Notebook: a helical minibinder against a globin surface

The target is a globin from Thioalkalivibrio. The site poses a mixed problem: a greasy groove between helices that wants well-shaped hydrophobic side chains, bordered by loops that carry positive charge and exposed backbone. The binder is a 63-residue minibinder. Every structure and every verdict on binding below comes from computation, scored on a modelled interface, and none was measured at the bench.

Target sequence: MKRTLQPLCDKIGHERIKAVIHAFYGKLRSDAQLGHFFAHIEDFSSHEARISDFWYTAMGGRLEHPPQVDMVGKHFPLGIQDADIDRWLEHFRATTAEHLEPGLAEQWVFMAEGIAGRLRQIVVHHQLR
Starting binder sequence: MSDDEYRFKRFLTMVKIIGKKGIKFYVENIIPDDIDFDEVEPKNEEEREIREKAKRILEKRRQ

In silico complex, binder last:
Amino acid sequence: MKRTLQPLCDKIGHERIKAVIHAFYGKLRSDAQLGHFFAHIEDFSSHEARISDFWYTAMGGRLEHPPQVDMVGKHFPLGIQDADIDRWLEHFRATTAEHLEPGLAEQWVFMAEGIAGRLRQIVVHHQLR
Amino acid sequence: MSDDEYRFKRFLTMVKIIGKKGIKFYVENIIPDDIDFDEVEPKNEEEREIREKAKRILEKRRQ
């Protein structure tokens, strides 16, 4: 296999992806606004591993058993509001900036902003019901 | 599932999430140069349009 550019998953690296996701979920779980959305998770280590593997594969990585993660449709529980999504992004931006070079952080945030945008569309549907 | 089918399915999933601006992002930063988009049959017109745009961007990158 020949590549013109190193893929994002390799520029960041699987281990730094795991570190960022772990730190990010630490911020989410301790946030007074967001923490209750995570109260139902019994095994955070397994949850974080699935999310880390999702991002690794989304960035071009290959896994023998890629995760089945619906980052938009079923990943966030009912009741999430625009303000929660704003706060989620705030933590994501902060965590990537703390762990990564600015260029790499910007690229990962670009993807996360796309997820946030899709999630806001789902929130509108729920509010109209 | 072949490597190219796997990559195409991941690409489509992420384009649906990120939007059409994500096509260029993916081709420039994530998709390998040796992908063969013609090995994967699009399921509908939207997927075909995404594939064709990705192919054009990839060909330009190979220049």
């Amino acid at each position: 296999m020949k590549r013109t550019l190193q893929p994002l998953c390799d520029k960041i690296g699987h281990e730094r992806i795991k570190a960022v996701i772990h730190a990010f979920y630490g911020k989410l779980r301790s946030d007074a606004q967001l923490g209750h959305f995570f109260a139902h998770i019994e095994d955070f280590s397994s949850h974080e591993a699935r999310i880390s593997d999702f991002w690794y594969t989304a960035m071009g990585g290959r896994l023998e058993h890629p995760p089945q993660v619906d980052m938009v449709g079923k990943h966030f529980p009912l009741g999430i509001q625009d303000a929660d999504i704003d706060r989620w992004l705030e933590h994501f931006r902060a965590t990537t900036a703390e762990h990564l070079e600015p260029g790499l952080a910007e690229q990962w945030v670009f993807m996360a902003e796309g997820i946030a945008g899709r999630l806001r569309q789902i929130v509108v549907h729920h509010q109209l019901r | 599932m072949s490597d190219d089918e796997y990559r195409f399915k991941r690409f489509l999933t992420m384009v649906k999430i990120i939007g059409k601006k994500g096509i260029k992002f993916y081709v420039e930063n994530i998709i390998p140069d040796d992908i063969d988009f013609d090995e994967v049959e699009p399921k509908n017109e939207e997927e075909r349009e995404i594939r064709e745009k990705a192919k054009r961007i990839l060909e330009k990158r190979r220049q």

On the target, F54, A58, M59, F110, M111 and I115 form most of the groove, G114 leaves a shallow spot, and R3 and R62 supply charge at the edges. In the starting model, binder helix 1 laid M14, I17 and I18 into the groove, with D3 in a salt bridge to R62. Helix 2 added K21, F25 and I30, while N29 hydrogen-bonded to Q107 and, backbone to backbone, to L8. The start was the first running best.

1. Round 1 combined D3->N/R10->F/M14->L, all on binder helix 1. D3 held the salt bridge with target R62, the side chain of R10 hydrogen-bonded to the backbone of P67, and M14 lay against F54 and A58. Predicted binding was much weaker, and the start remained the running best. The model gave no trustworthy placement for the new side chains. Losing the negative charge beside R62 may have contributed, but the three mutations cannot be separated.

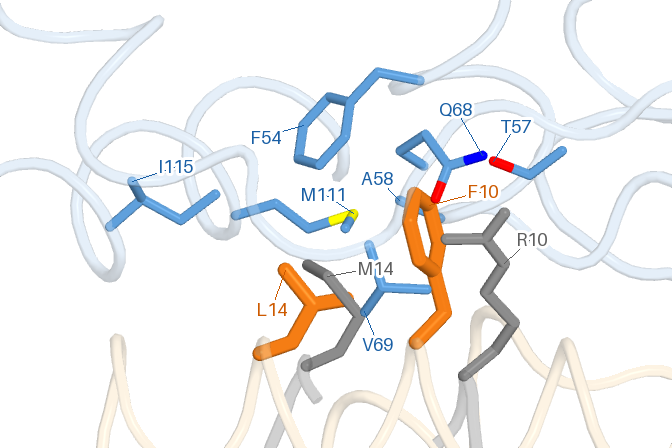
R10->F and M14->L on the binder, with the old side chains gray, the new ones orange and target residues including F54, A58 and M111 blue. These views use one predicted model apiece and draw its polar contacts as dashes; the description keeps to bonds found in a majority of the models.

2. Round 2 made one mutation, D33->E, in the loop after binder helix 2. D33 rested on target T4. Predicted binding was unchanged, so the start was kept. E33 reached R3 and hydrogen-bonded to T4. The longer acid kept the negative charge, which probably explains why it was tolerated.

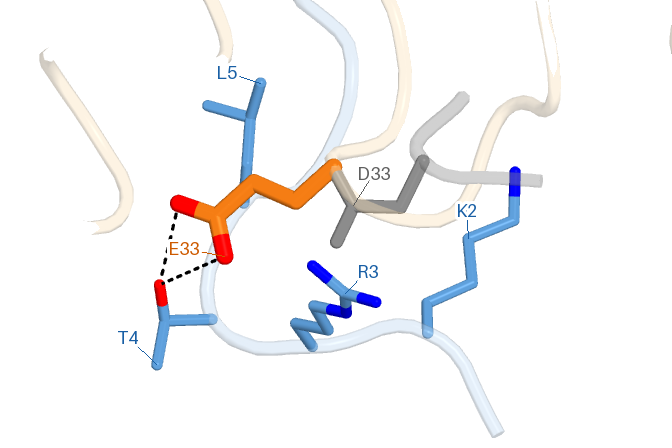
D33->E on the binder, beside target residues R3 and T4.

3. Round 3 joined Y6->F/M14->L/D34->W. On helix 1, Y6 sat against target R62 and P66, and M14 against F54 and A58; D34, in the loop, only grazed K2. The modelled interface deteriorated, and the start stayed in place. No reliable pose emerged for any of the three new residues, so the contacts do not show which mutation did the harm.

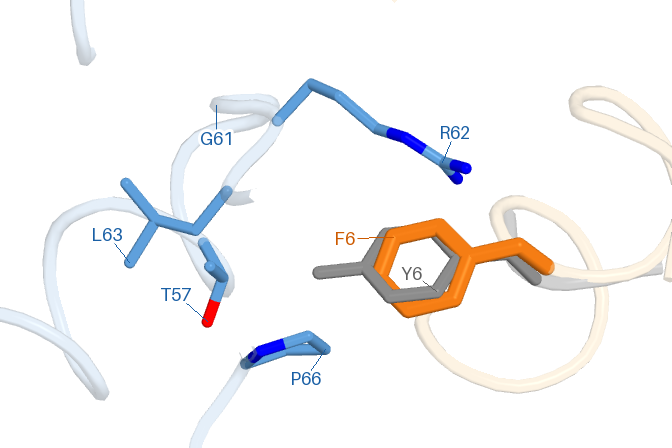
Y6->F on the binder, near target residues R62, L63 and P66.

4. Round 4 tested D3->W alone, replacing the helix 1 acid that paired with target R62. Predicted binding came out unchanged, and the running best was still the start. W3 lay against R62 in place of the salt bridge. A likely reading is that a broad aromatic ring can rest on an arginine well enough to make up for the lost charge pair.

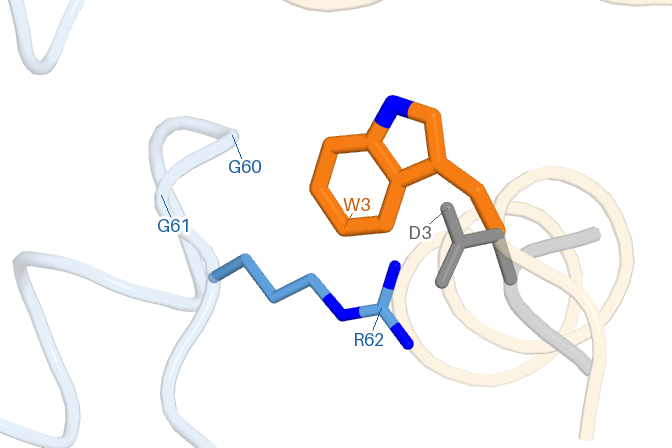
D3->W on the binder, with target residues G60, G61 and R62.

5. Round 5 brought together P32->S/D33->E/R61->Y. P32, in the loop, and R61, on helix 3, had no steady contact with the target; D33 touched T4. Predicted binding was again unchanged, and the start was retained. Y61 settled on target L5, S32 brushed the same residue, and E33 stayed on T4. Elsewhere, Y6 moved off R62 to V69 and the backbone of P67, while M14 lost F54 and A58. Perhaps the new contacts near L5 offset those losses.

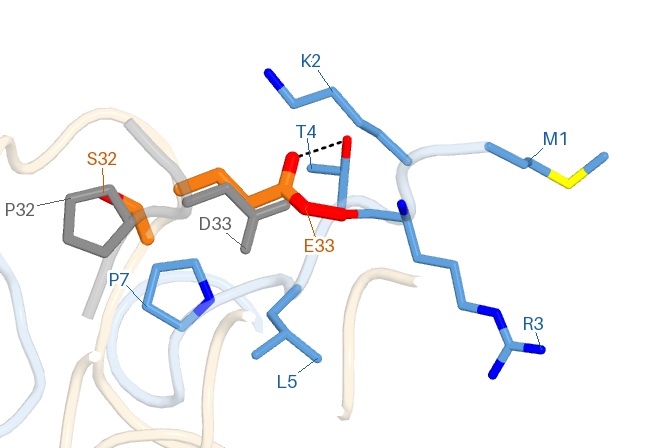
D33->E and P32->S on the binder, near target residues R3, T4 and L5.

6. Round 6 combined R7->Y/I18->T/F25->Y. R7 had no steady partner, I18 on helix 1 sat on target M111, and F25 on helix 2 covered Q107, F110 and M111. Predicted binding did not shift appreciably, so the start carried on. Y7 met G60 and hydrogen-bonded to its backbone, T18 moved to G114 and I115, and Y25 kept all three of F25's neighbours while adding a hydrogen bond to the backbone of Q107. N29, however, lost its bonds to L8 and Q107. Keeping an aromatic ring at position 25 probably helped to hold that patch together.

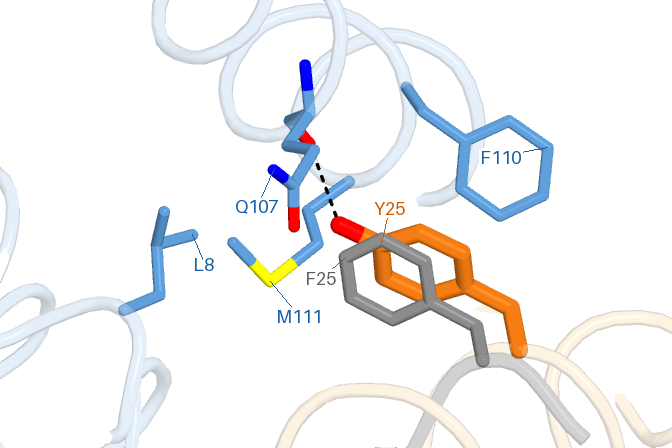
F25->Y on the binder, over target residues Q107, F110 and M111.

7. Round 7 set K16->Y/F25->M/I31->V. K16, on helix 1, scarcely met target R118; F25 covered Q107, F110 and M111; I31, in the loop, had no steady contact. Predicted binding was weaker, and the start held its position. The new side chains could not be placed with confidence. Loss of the aromatic ring at position 25 is a plausible cause, though the other two mutations may have mattered.

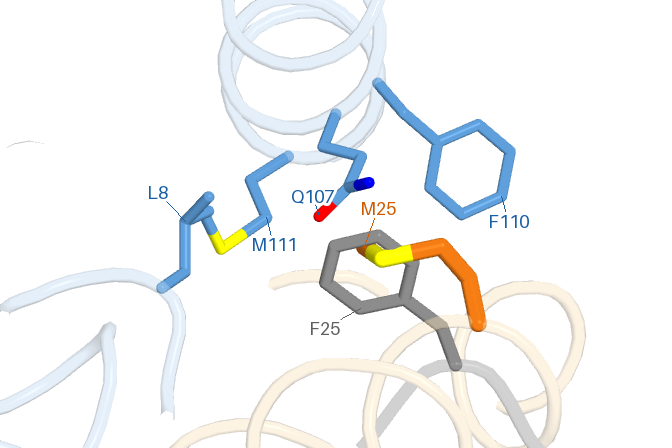
F25->M on the binder, over target residues Q107, F110 and M111.

8. Round 8 made the single mutation I31->L in the loop after helix 2, where I31 had no steady target contact. Predicted binding was much stronger, and this design became the running best. L31 itself only brushed target L5. Elsewhere, the backbone of M1 hydrogen-bonded to R62 and I18 gained contact with G114. These modest changes do not explain so large a gain.

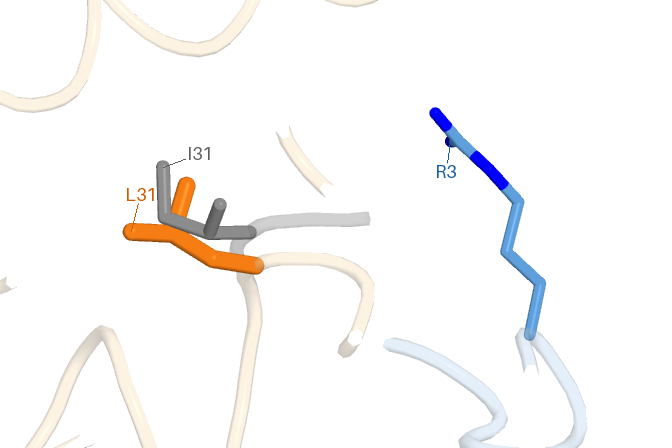
I31->L on the binder, with target residue R3.

9. Round 9 added D3->K/D4->E/D34->N to the L31 design. D3 held its salt bridge with target R62, while D4 and D34 had no steady contacts. The modelled interface deteriorated sharply, and the L31 design stayed the running best. K3 hardly met R62, E4 and N34 found no partners, and M1 lost its bond to R62. Placing a positive lysine beside a positive arginine probably hurt, but the mutations came as a group.

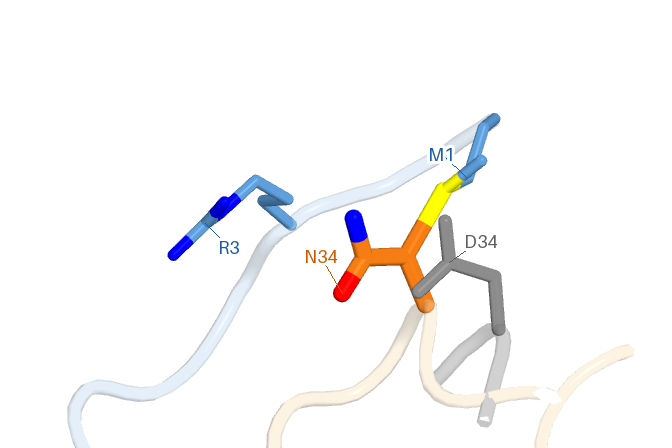
D34->N on the binder, near target residues M1 and R3.

10. Round 10 combined K21->M/Y26->F/D33->M. On helix 2, K21 lay along target F110, and Y26 touched M111 while its side chain hydrogen-bonded to the backbone of A58. D33 had no steady contact in this running best. Predicted binding was far weaker, and the L31 design was kept. The model was unsure of all three replacements. Phenylalanine lacks the hydroxyl needed for the bond to A58, which may be part of the cost.

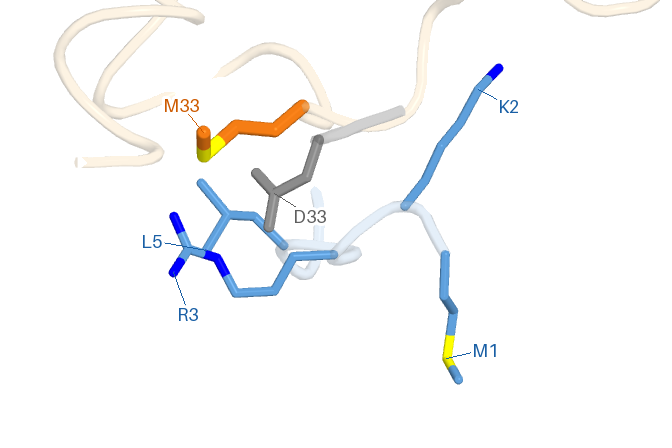
D33->M on the binder, near target residues K2, R3 and L5.

11. Round 11 changed R10->H/F25->Q/N29->M. R10 hydrogen-bonded to target T57, F25 covered Q107, F110 and M111, and N29 bonded to Q107 through its side chain and to L8 through its backbone. Predicted binding was greatly reduced, leaving the running best as it was. None of the new residues had a dependable pose. Swapping a ring for a polar amide against F110 and M111 was probably unfavorable, though its share of the loss is unknown.

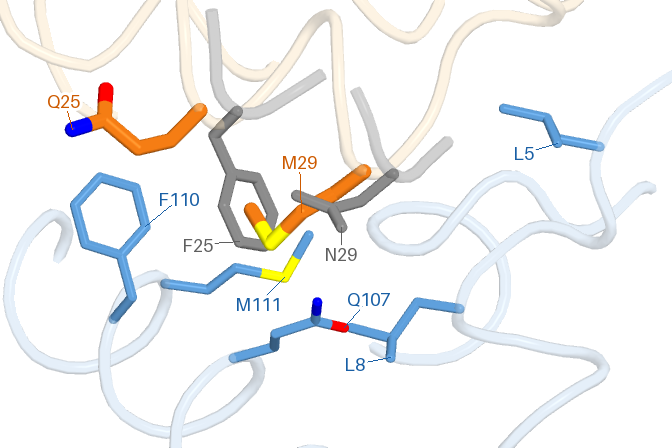
N29->M and F25->Q on the binder, near target residues L8, Q107, F110 and M111.

12. Round 12 isolated I30->A on helix 2, where I30 filled space against target M59 and M111. Predicted binding was much weaker, and the L31 design remained. A30 kept M59 but lost M111. D3 paired with R3 and Y6 and R7 gained hydrogen bonds, yet M1 lost R62, K21 lost F110 and Y26 lost its bond to A58. The smaller side chain probably left the groove underfilled.

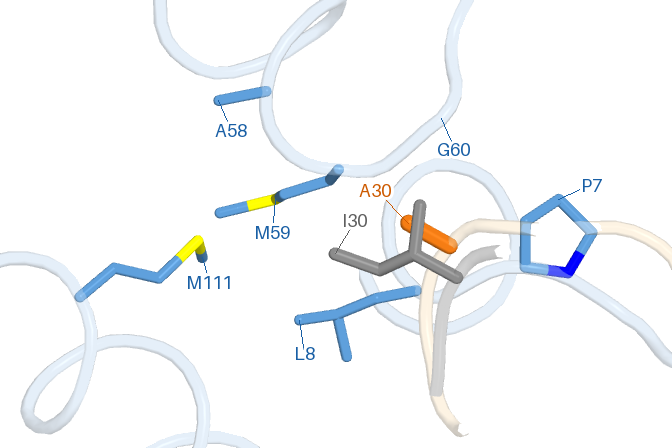
I30->A on the binder, near target residues M59 and M111.

13. Round 13 isolated M14->Y, at the helix 1 position resting on target F54 and A58. The modelled interface became far worse, so the running best did not change. Y14 turned to M111 and left both former neighbours; I17, K21 and Y26 also lost contacts. A bulky, rigid ring probably suits this spot less well than methionine's slender chain.

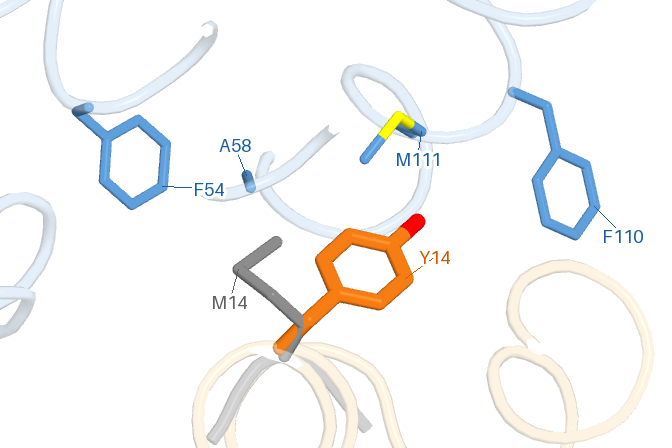
M14->Y on the binder, near target residues F54, A58 and M111.

14. Round 14 joined K21->E/N29->D/D33->T. K21 lay on target F110, N29 bonded to L8 and Q107, and D33 had no steady partner. Predicted binding fell heavily, and the L31 design went forward again. No confident placement was available for the replacements. Two mutations on helix 2 altered charge, which may have disturbed its fit, but nothing here singles out a culprit.

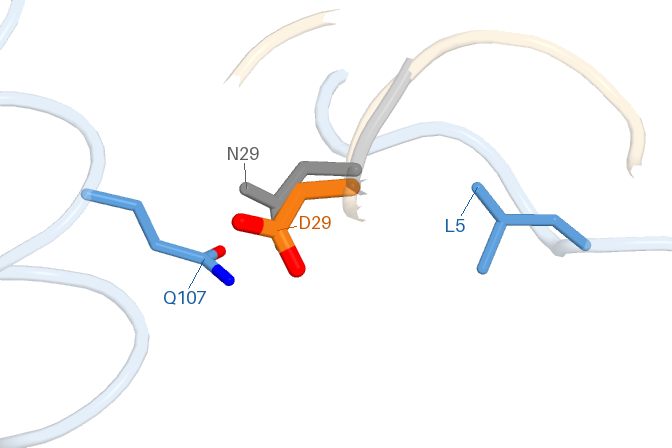
N29->D on the binder, near target residues L5 and Q107.

15. Round 15 combined Y6->M/L31->P/D34->P. Y6 touched target R62 and P66 and hydrogen-bonded to the backbone of G61, L31 grazed L5, and D34 had no steady contact. Predicted binding was drastically weaker, with no change to the running best. The new side chains had no reliable pose. Two prolines would restrict the loop's backbone, and methionine cannot replace tyrosine's hydrogen bond; either could have contributed.

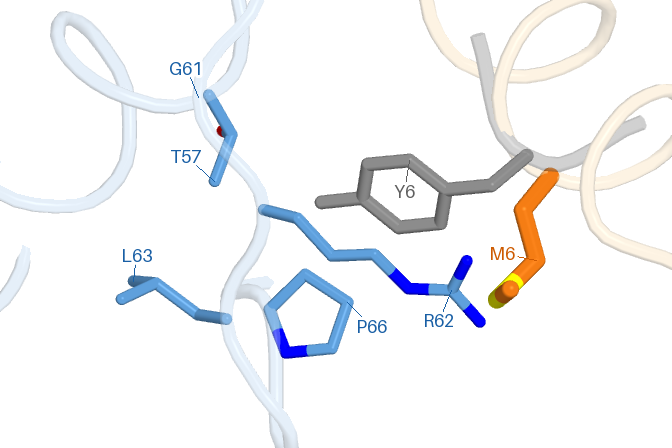
Y6->M, laid onto the earlier design's pose, near target residues G61, R62 and P66.

16. Round 16 set R10->M/I18->F/I35->V. R10 bonded to target T57, I18 sat on G114, and I35, in the loop, had no steady contact. The modelled interface was far poorer, and the L31 design survived. F18 moved onto M111 and I115, M10 found no steady partner, and M14 lost F54. The larger ring at position 18 may have crowded the shallow spot at G114, though the grouped mutations leave this open.

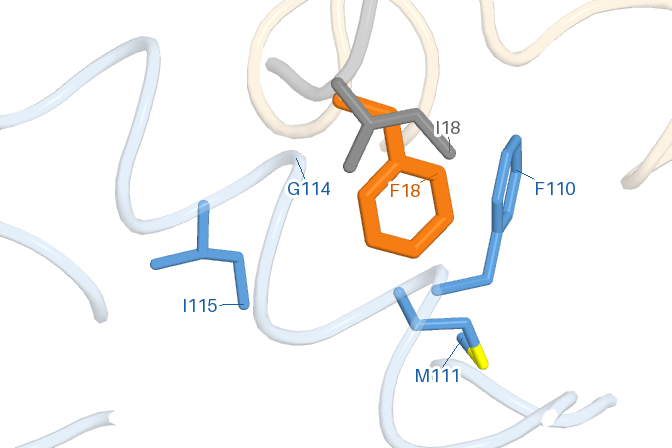
I18->F on the binder, near target residues M111, G114 and I115.

17. Round 17 combined R10->I/D33->E/Q63->R. R10 bonded to target T57, while D33 and the C-terminal Q63 had no steady contacts. Predicted binding was stronger, and this design became the running best. E33 formed a salt bridge with R3, I10 only skimmed T57 and A58, and R63 touched nothing steadily. Y6 and R7 gained hydrogen bonds to the backbones of L63 and G60. The new pairing of opposite charges is a reasonable partial explanation, but the gain belongs to the trio.

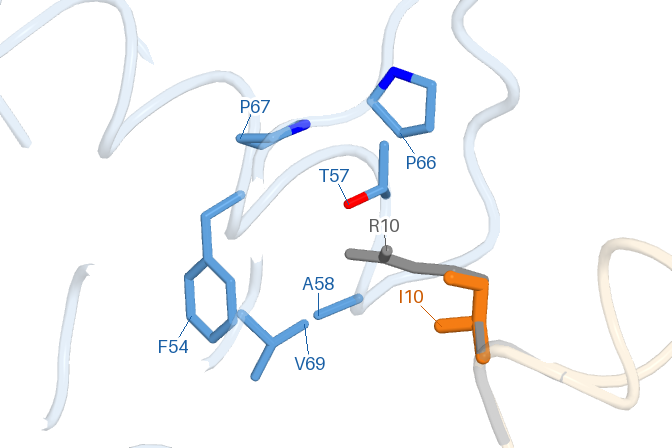
R10->I on the binder, near target residues T57, A58 and P67.

The overall best was the round 17 design, which carries I31->L, R10->I, D33->E and Q63->R. Its predicted binding was much stronger than the start's.

Final binder sequence: MSDDEYRFKIFLTMVKIIGKKGIKFYVENILPEDIDFDEVEPKNEEEREIREKAKRILEKRRR

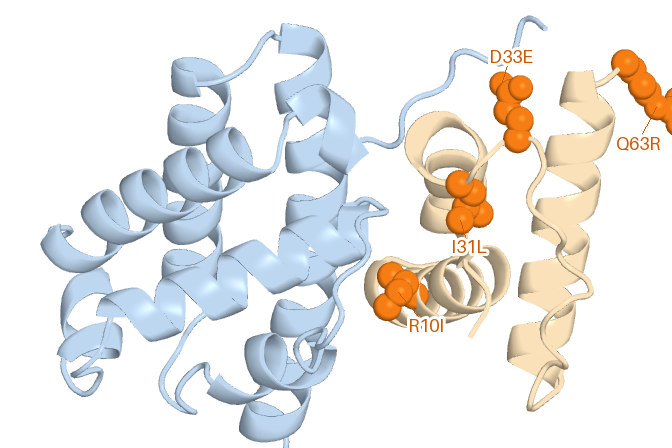
The whole final complex, with the target pale blue, the binder pale orange and the side chains that differ from the start shown as orange spheres.

What this target wants, as far as the predictions go, is a filled groove with suitable charge at its rim. The clearest evidence comes from single mutations. Position 30 favors a branched, greasy side chain such as isoleucine over alanine, against M59 and M111. Position 14 favors flexible methionine over tyrosine, near F54 and A58. Position 31 strongly favors leucine over isoleucine, for reasons the contacts do not reveal.

Other lessons carry more doubt. Position 25 appears to want an aromatic ring over F110 and M111: tyrosine was tolerated within a group, whereas methionine and glutamine appeared in groups that lost. Near R62, position 3 accepted aspartate or tryptophan, while lysine and asparagine came in losing groups. At position 33, glutamate was harmless alone and part of the final gain, where it met R3; methionine and threonine appeared only in losing groups. Position 10 accepted isoleucine in the winning group, so its arginine was not essential.

The predictions also favor keeping Y6, Y26 and N29, whose hydrogen bonds join the binder to the groove's edges, though no single mutation tested them. It seems prudent to avoid underfilling the groove, forcing a large ring in at position 14, placing positive charge beside R62, or putting proline in the loop after helix 2.